Scientist: The target is NAD(P)H-dependent oxidoreductase subunit E from Chloroflexota: MWSEKEQRELEKMLPQYNTKRSAVLSALYLAQQEKNWLDDDDIKAVADALDLTVTDVHSVIGFYTLFRKEPTGKYIIQFCTDLPCALRGATKFYHELAEQLGLPPEGGTTDDNMFTLEEVVCIAACNNAPCCQINLDYHENLTHEEMSNILSKLRAKSEKESTTQP

The starting minibinder is: GDHHRPASPAYLREVLRRARAYEAELLRHLARRAGDPERLQRLRRLHGFVSVLARDLARHGRRGPAAGWLVDIINEQISRRVLQELAKD

Predicted complex (target, then binder):
């Protein structure tokens, strides 16, 4: 839901752009940070704030895989399995990671809505496989140990945020 | 009024080339590991942002035209963010 805080943040950034619609990526990113996806109210709020139509905003969302109209896990793991990465073992790594997360080989969202795992192509120009992005943070030259540590830290952080006293 | 004309294929390719060049420049800065930890994290996040945009530009160029105004925004947004961050050297 679009909030007063989000409105103030948008108003602060608008003078930095040549036109209101130039802020559309930043506005959508701001709206999505609240719950990792954009509902119809979010889309309408961004459209109204930037003097765009809802159709305009939908076209932006449809263009960028960064923006989502459906619920995802709290952390989105975009793992490179394109051919150069696969030659370095990325496909096997991906399938092992999916199994570790209790997901089918093609990926998906964990039952606790913590992780969404998906394959992507060509996320880097260099051969730094195995590599992935987690909510846009780049992780390269991964080992299973490094990946397990990353996931454990993210789970621990999320559990701490949701913990109530017994 | 506003028109949702498709970007020309040549313009789309040029914006993609520019995005890839910025992506490479950010990687070079990250590889040098110069700067404080906070700046390096900003560079890493910016590189991720540009990388996703370049990937989507490449996908869209192969599948058909994108709206010109949207490609204009991508071009401006990438240039602004990257140049502002690199100017902090």
């Amino acid at each position: 839901m679009w909030s007063e805080k989000e409105q103030r943040e948008l108003e602060k950034m608008l003078p930095q752009y040549n036109t209101k619609r130039s802020a559309v990526l930043s506005a959508l990113y701001l709206a999505q940070q609240e719950k990792n996806w954009l509902d119809d109210d979010d889309i309408k709020a961004v459209a109204d704030a930037l003097d765009l139509t809802v159709t305009d905003v939908h076209s932006v969302i449809g263009f960028y895989t960064l923006f989502r109209k459906e619920p995802t896990g709290k952390y989105i793991i975009q793992f490179c399995t394109d051919l150069p990465c696969a030659l370095r073992g990325a496909t096997k790594f991906y399938h092992e990671l999916a199994e570790q997360l209790g997901l089918p080989p093609e990926g998906g969202t964990t039952d606790d809505n913590m992780f969404t795992l998906e394959e992507v192509v060509c996320i880097a120009a260099c051969n730094n496989a195995p590599c992935c992005q987690i909510n846009l943070d780049y992780h390269e030259n991964l080992t299973h140990e490094e990946m397990s540590n990353i996931l454990s830290k993210l789970r621990a952080k999320s559990e701490k945020e949701s913990t109530t006293q017994p | 009024g506003d028109h949702h004309r498709p970007a020309s294929p040549a313009y789309l390719r040029e914006v993609l080339r520019r995005a890839r060049a910025y992506e490479a420049e950010l990687l070079r800065h990250l590889a040098r590991r110069a700067g404080d930890p906070e700046r390096l994290q900003r560079l890493r996040r910016l590189h991720g942002f540009v990388s996703v945009l370049a990937r989507d530009l490449a996908r869209h160029g192969r599948r058909g035209p994108a709206a010109g105004w949207l490609v204009d925004i991508i071009n401006e947004q990438i240039s602004r963010r990257v140049l502002q961050e690199l100017a902090k050297d």

All structures and effects here are computed, with no experimental measurement. What happens in the first step, R55L with I74F?

Colleague: The pair is predicted to bind far worse, so the start remains the current lead. Binder Arg55, in helix 2, normally lies against target Val120 and Ile123 and hydrogen-bonds to Gln133, while binder Ile74, in helix 3, meets target Phe63. The variant cannot be placed reliably, and neither mutation can be blamed alone.

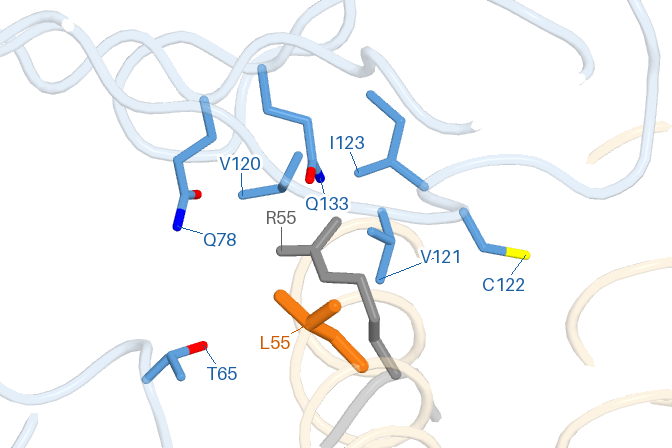
R55L overlaid on the earlier pose near target Val120, Ile123 and Gln133, with the old side chain gray, the new orange and target residues blue. These views use one predicted model apiece and draw its polar contacts as dashes; the text goes by what most predictions agree on, which may be fewer bonds.

Scientist: What about F49I with W69D?

Colleague: Predicted binding is greatly reduced, with no dependable pose. Binder Phe49 only grazes target Leu25, but Trp69 in binder helix 3 rests on target Arg21, Asp56 and Val60. Replacing that ring with an acid near Asp56 could be costly, though its effect is not isolated.

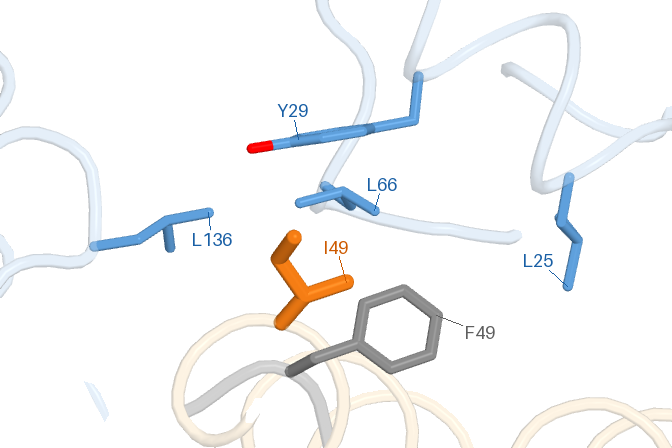
F49I beside target Leu25, Tyr29, Leu66 and Leu136.

Scientist: And G48F, in helix 2?

Colleague: It outperforms the start in silico and becomes the current lead. Glycine offers a backbone hydrogen bond to target Gln133, whereas phenylalanine nestles against Leu66, Val120, Val121, Ile123 and Leu136. Covering that hydrophobic patch probably explains the gain. The pose also shifts: binder Arg44 replaces His47 against target Tyr138 and forms a salt bridge with Glu140, while binder Arg55 lets go of target Val120 and Gln133.

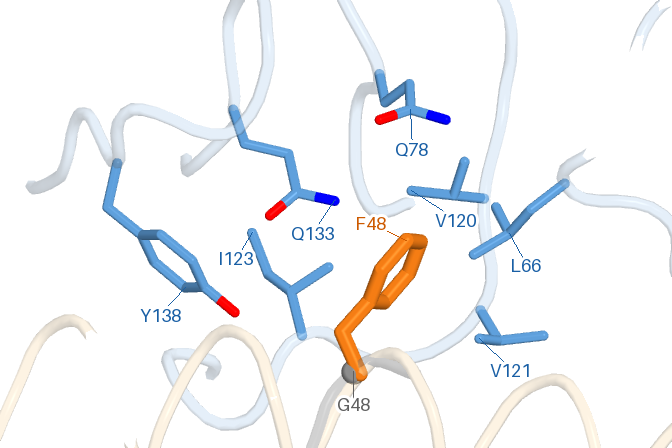
G48F near target Leu66, Val120, Val121 and Ile123, with the old binder overlaid on the new pose.

Scientist: How does H60R fare on that background?

Colleague: Predicted binding is essentially unchanged, so histidine stays. Either side chain at this helix 2 position leans on target Phe63, and arginine finds no new partner.

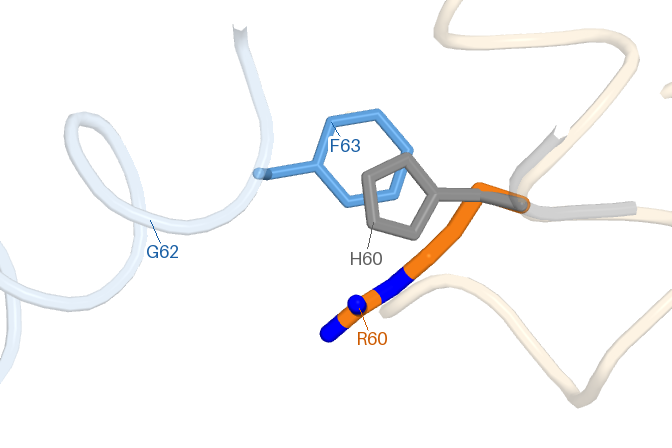
H60R beside target Gly62 and Phe63.

Scientist: What does Q77E do in helix 3?

Colleague: It is predicted to be advantageous and is carried forward. Glutamine hydrogen-bonds to target Tyr17 and the Ser22 backbone. Glutamate bonds to Tyr17 and Ser26 and retains the contact with Leu25, suggesting that a carboxylate suits those hydroxyl groups. Binder Arg80 also trades its bond to the target's Gln16 backbone for bonds to the Gln16 and Tyr17 side chains.

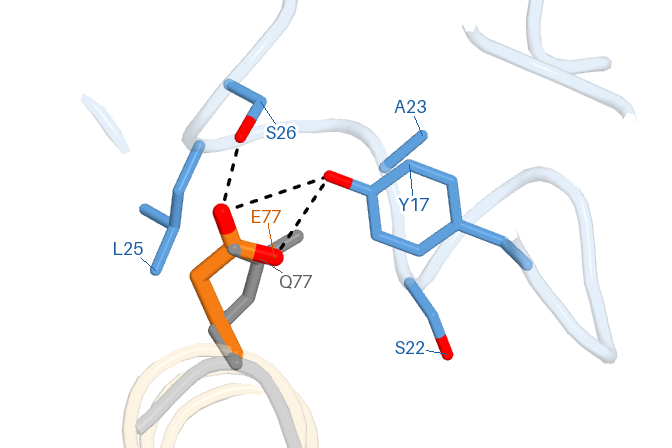
Q77E among target Tyr17, Ser22, Leu25 and Ser26.

Scientist: And A66I together with I73A?

Colleague: Predicted binding is improved, and both join the current lead. Binder loop residue 66 still touches target Phe63, now with a larger hydrophobic group. In helix 3, shrinking residue 73 exchanges contacts with target Arg21, Val24 and Leu25 for Ser22, while binder Trp69 gains target Leu52 and loses Asp56. Better coverage of Phe63 or easier seating of the helix could help, but this step cannot separate them.

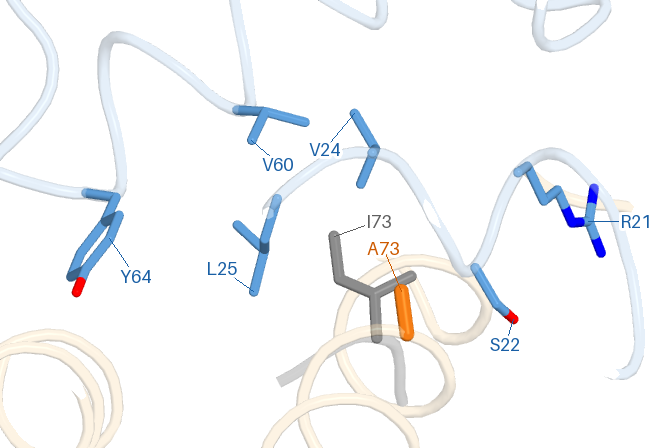
I73A facing target Arg21, Ser22, Val24 and Leu25.

Scientist: What comes of L53K, in helix 2?

Colleague: It underperforms in silico and is dropped. Lysine keeps leucine's contacts with target Leu25 and Tyr64 and adds a hydrogen bond to Tyr29, but binder Phe49 loses its hold on target Leu25 and Tyr64. Putting a charge in these hydrophobic surroundings may cost more than the new bond returns.

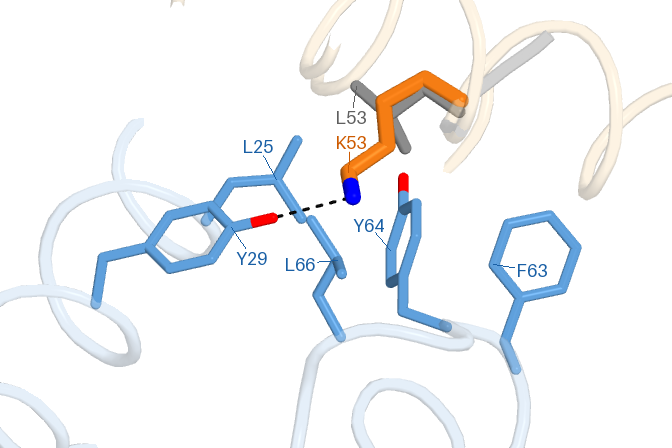
L53K near target Leu25, Tyr29 and Tyr64.

Scientist: How about L70A, in helix 3?

Colleague: It is predicted to be tolerated, without displacing the current lead. Leucine sits against target Val60 and Phe63, while alanine scarcely reaches Val60. New contacts elsewhere, including a bond from binder Arg63 to the target's Gly62 backbone, may compensate.

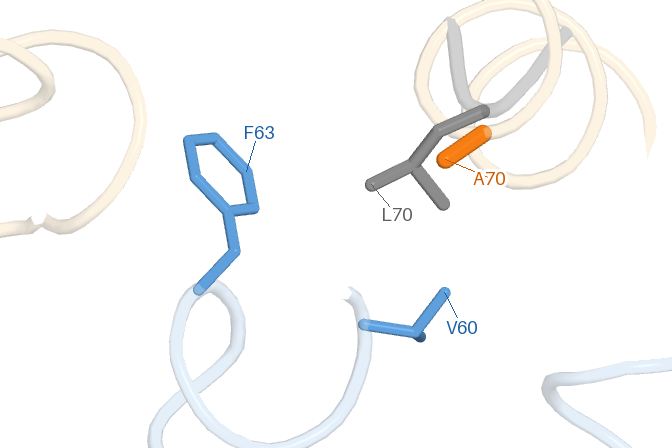
L70A beside target Val60 and Phe63.

Scientist: And D56E, in helix 2?

Colleague: The variant is predicted to bind about equally well, so aspartate stays. Both acids contact target Tyr64 and hydrogen-bond to the Thr65 side chain. The longer glutamate reaches Phe63 but gives up the bond to Thr65's backbone, plausibly an even trade.

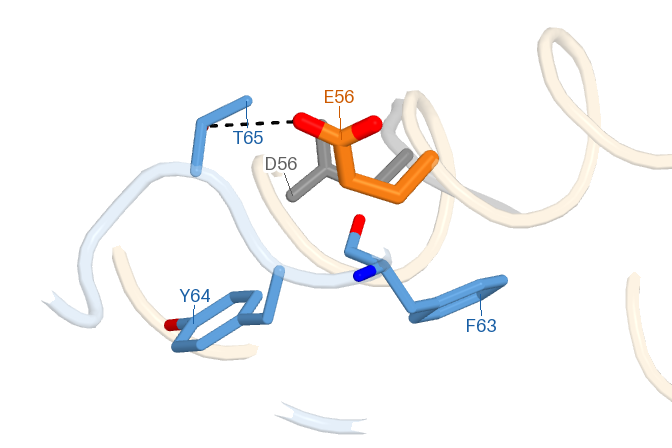
D56E alongside target Phe63, Tyr64 and Thr65.

Scientist: What does V52I do in the same helix?

Colleague: It leaves predicted binding much the same and is not kept. Both branched side chains touch target Tyr64 and Leu66, so the extra carbon apparently adds little.

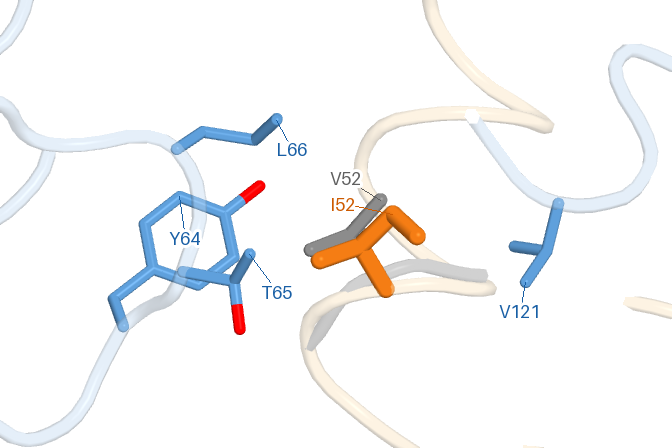
V52I near target Tyr64 and Leu66.

Scientist: What if D56E and H60R are combined?

Colleague: Together they roughly match the current lead in silico, and it stands. Binder Glu56 now touches only target Phe63, without the Thr65 bonds. Binder Arg60 stays against Phe63 but bonds to the backbone of target Gly62, where histidine uses that of Phe63. This polar network seems adaptable.

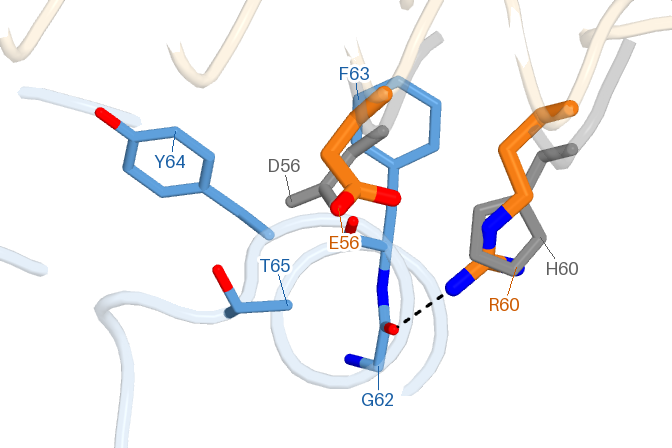
D56E and H60R with target Gly62, Phe63, Tyr64 and Thr65.

Scientist: And G1E, at the binder's amino terminus?

Colleague: Predicted binding is effectively unchanged, so glycine remains. It only brushes target Arg21, and glutamate makes no lasting contact despite its complementary charge.

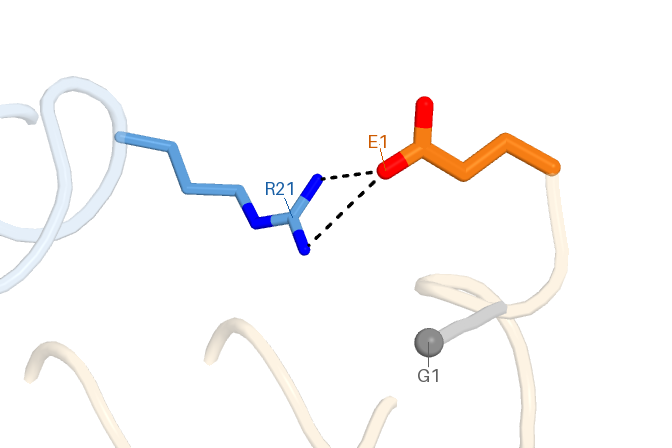
G1E near target Arg21, with the old binder overlaid on the new pose.

Scientist: How does R80N fare, in helix 3?

Colleague: It is predicted to be neutral and is not adopted. Arginine lies along target Gln16 and Tyr17 and bonds to both, whereas the shorter asparagine bonds only to the Gln16 backbone. A new bond from binder Gln84 to target Gln16 may offset the loss.

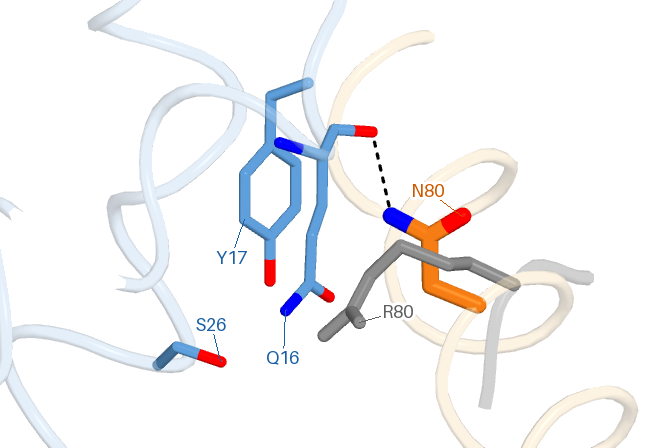
R80N near target Gln16, Tyr17 and Ser26.

Scientist: What about D56E with H60K?

Colleague: Predicted binding is about the same, leaving the current lead in place. Binder Glu56 keeps a bond to target Thr65, and binder Lys60 bonds to the backbones of target Gly62 and Phe63. Both touch Phe63, so the pair seems to do a similar job to the original residues.

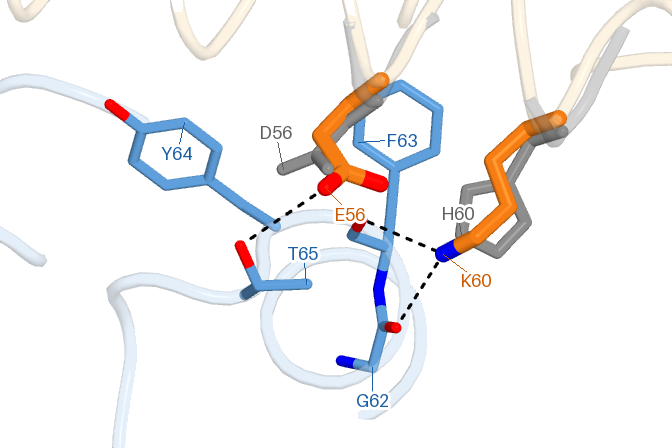
D56E and H60K beside target Gly62, Phe63 and Thr65.

Scientist: And Q41F with F49K, both in helix 2?

Colleague: These mutations are predicted to be tolerated, but are not carried forward. Either residue at binder position 41 merely skims target Leu136. Binder Lys49 swaps side-chain contacts with target Leu25 and Tyr64 for Tyr29, while keeping the backbone bond to Tyr64, which needs no aromatic ring.

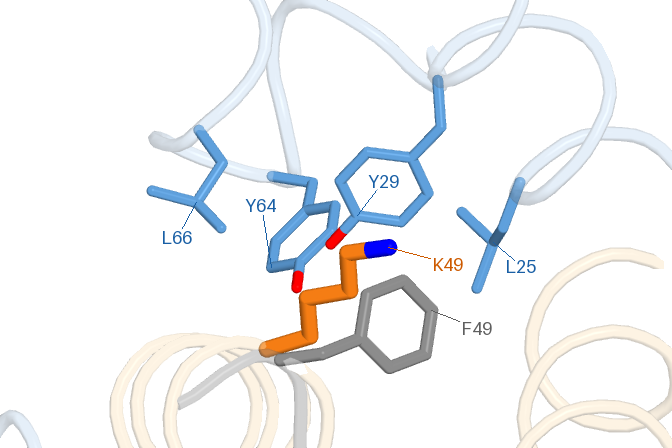
F49K among target Leu25, Tyr29, Tyr64 and Leu66.

Scientist: What happens with E77L?

Colleague: It is predicted to be severely damaging, so glutamate stays. Leucine cannot hydrogen-bond to target Tyr17 and Ser26, and it finds no stable contact of its own. The pose shifts, and binder Leu53 loses target Leu25. This suggests that the polar bonds help anchor the binder.

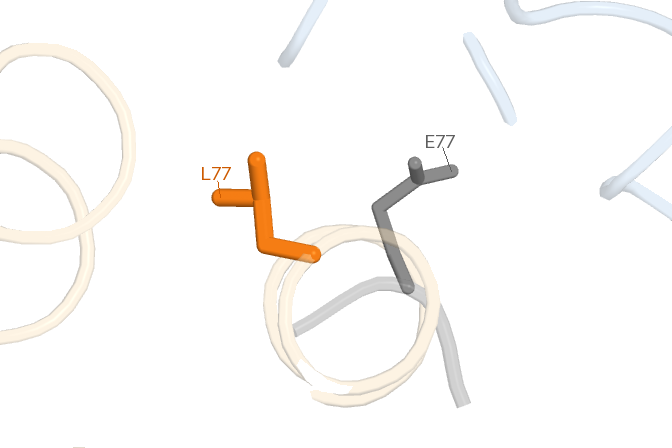
E77L, with the old binder overlaid on the new pose and no target residue close enough to draw.

Scientist: Which design ranks best overall?

Colleague: The one carrying G48F, A66I, I73A and Q77E. It is predicted to bind far better than the start, with a confidently modelled interface: GDHHRPASPAYLREVLRRARAYEAELLRHLARRAGDPERLQRLRRLHFFVSVLARDLARHGRRGPIAGWLVDAINEEISRRVLQELAKD

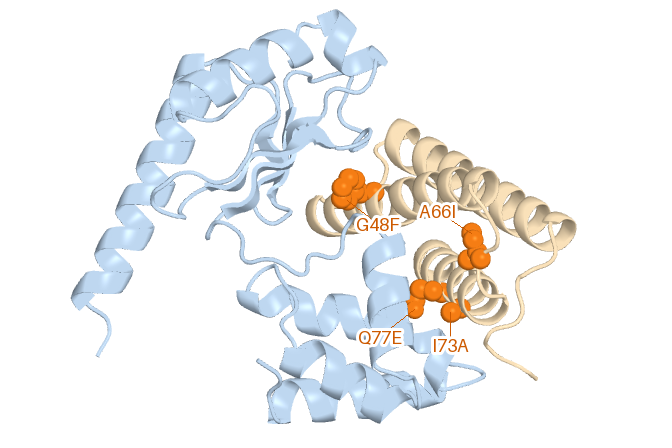
The final complex, with the target pale blue, the binder pale orange and side chains that differ from the start as orange spheres.

Scientist: So what does this target want from a binder?

Colleague: Most clearly, the predictions favor a large hydrophobic side chain like phenylalanine at binder position 48, against target Leu66, Val120, Val121 and Ile123, and glutamate at binder position 77, bonding to target Tyr17 and Ser26. They prefer leucine to lysine at binder position 53, beside target Leu25 and Tyr64. Binder Ile66, on target Phe63, and the small Ala73 are supported as a pair. Binder positions 1, 41, 49, 52, 56, 60, 70 and 80 accept the substitutions tried, with no clear gain.

The predictions argue against a charge at 53 or a hydrophobic replacement at 77. They also suggest keeping binder Arg55, Trp69 and Ile74, though that evidence comes only from paired mutations.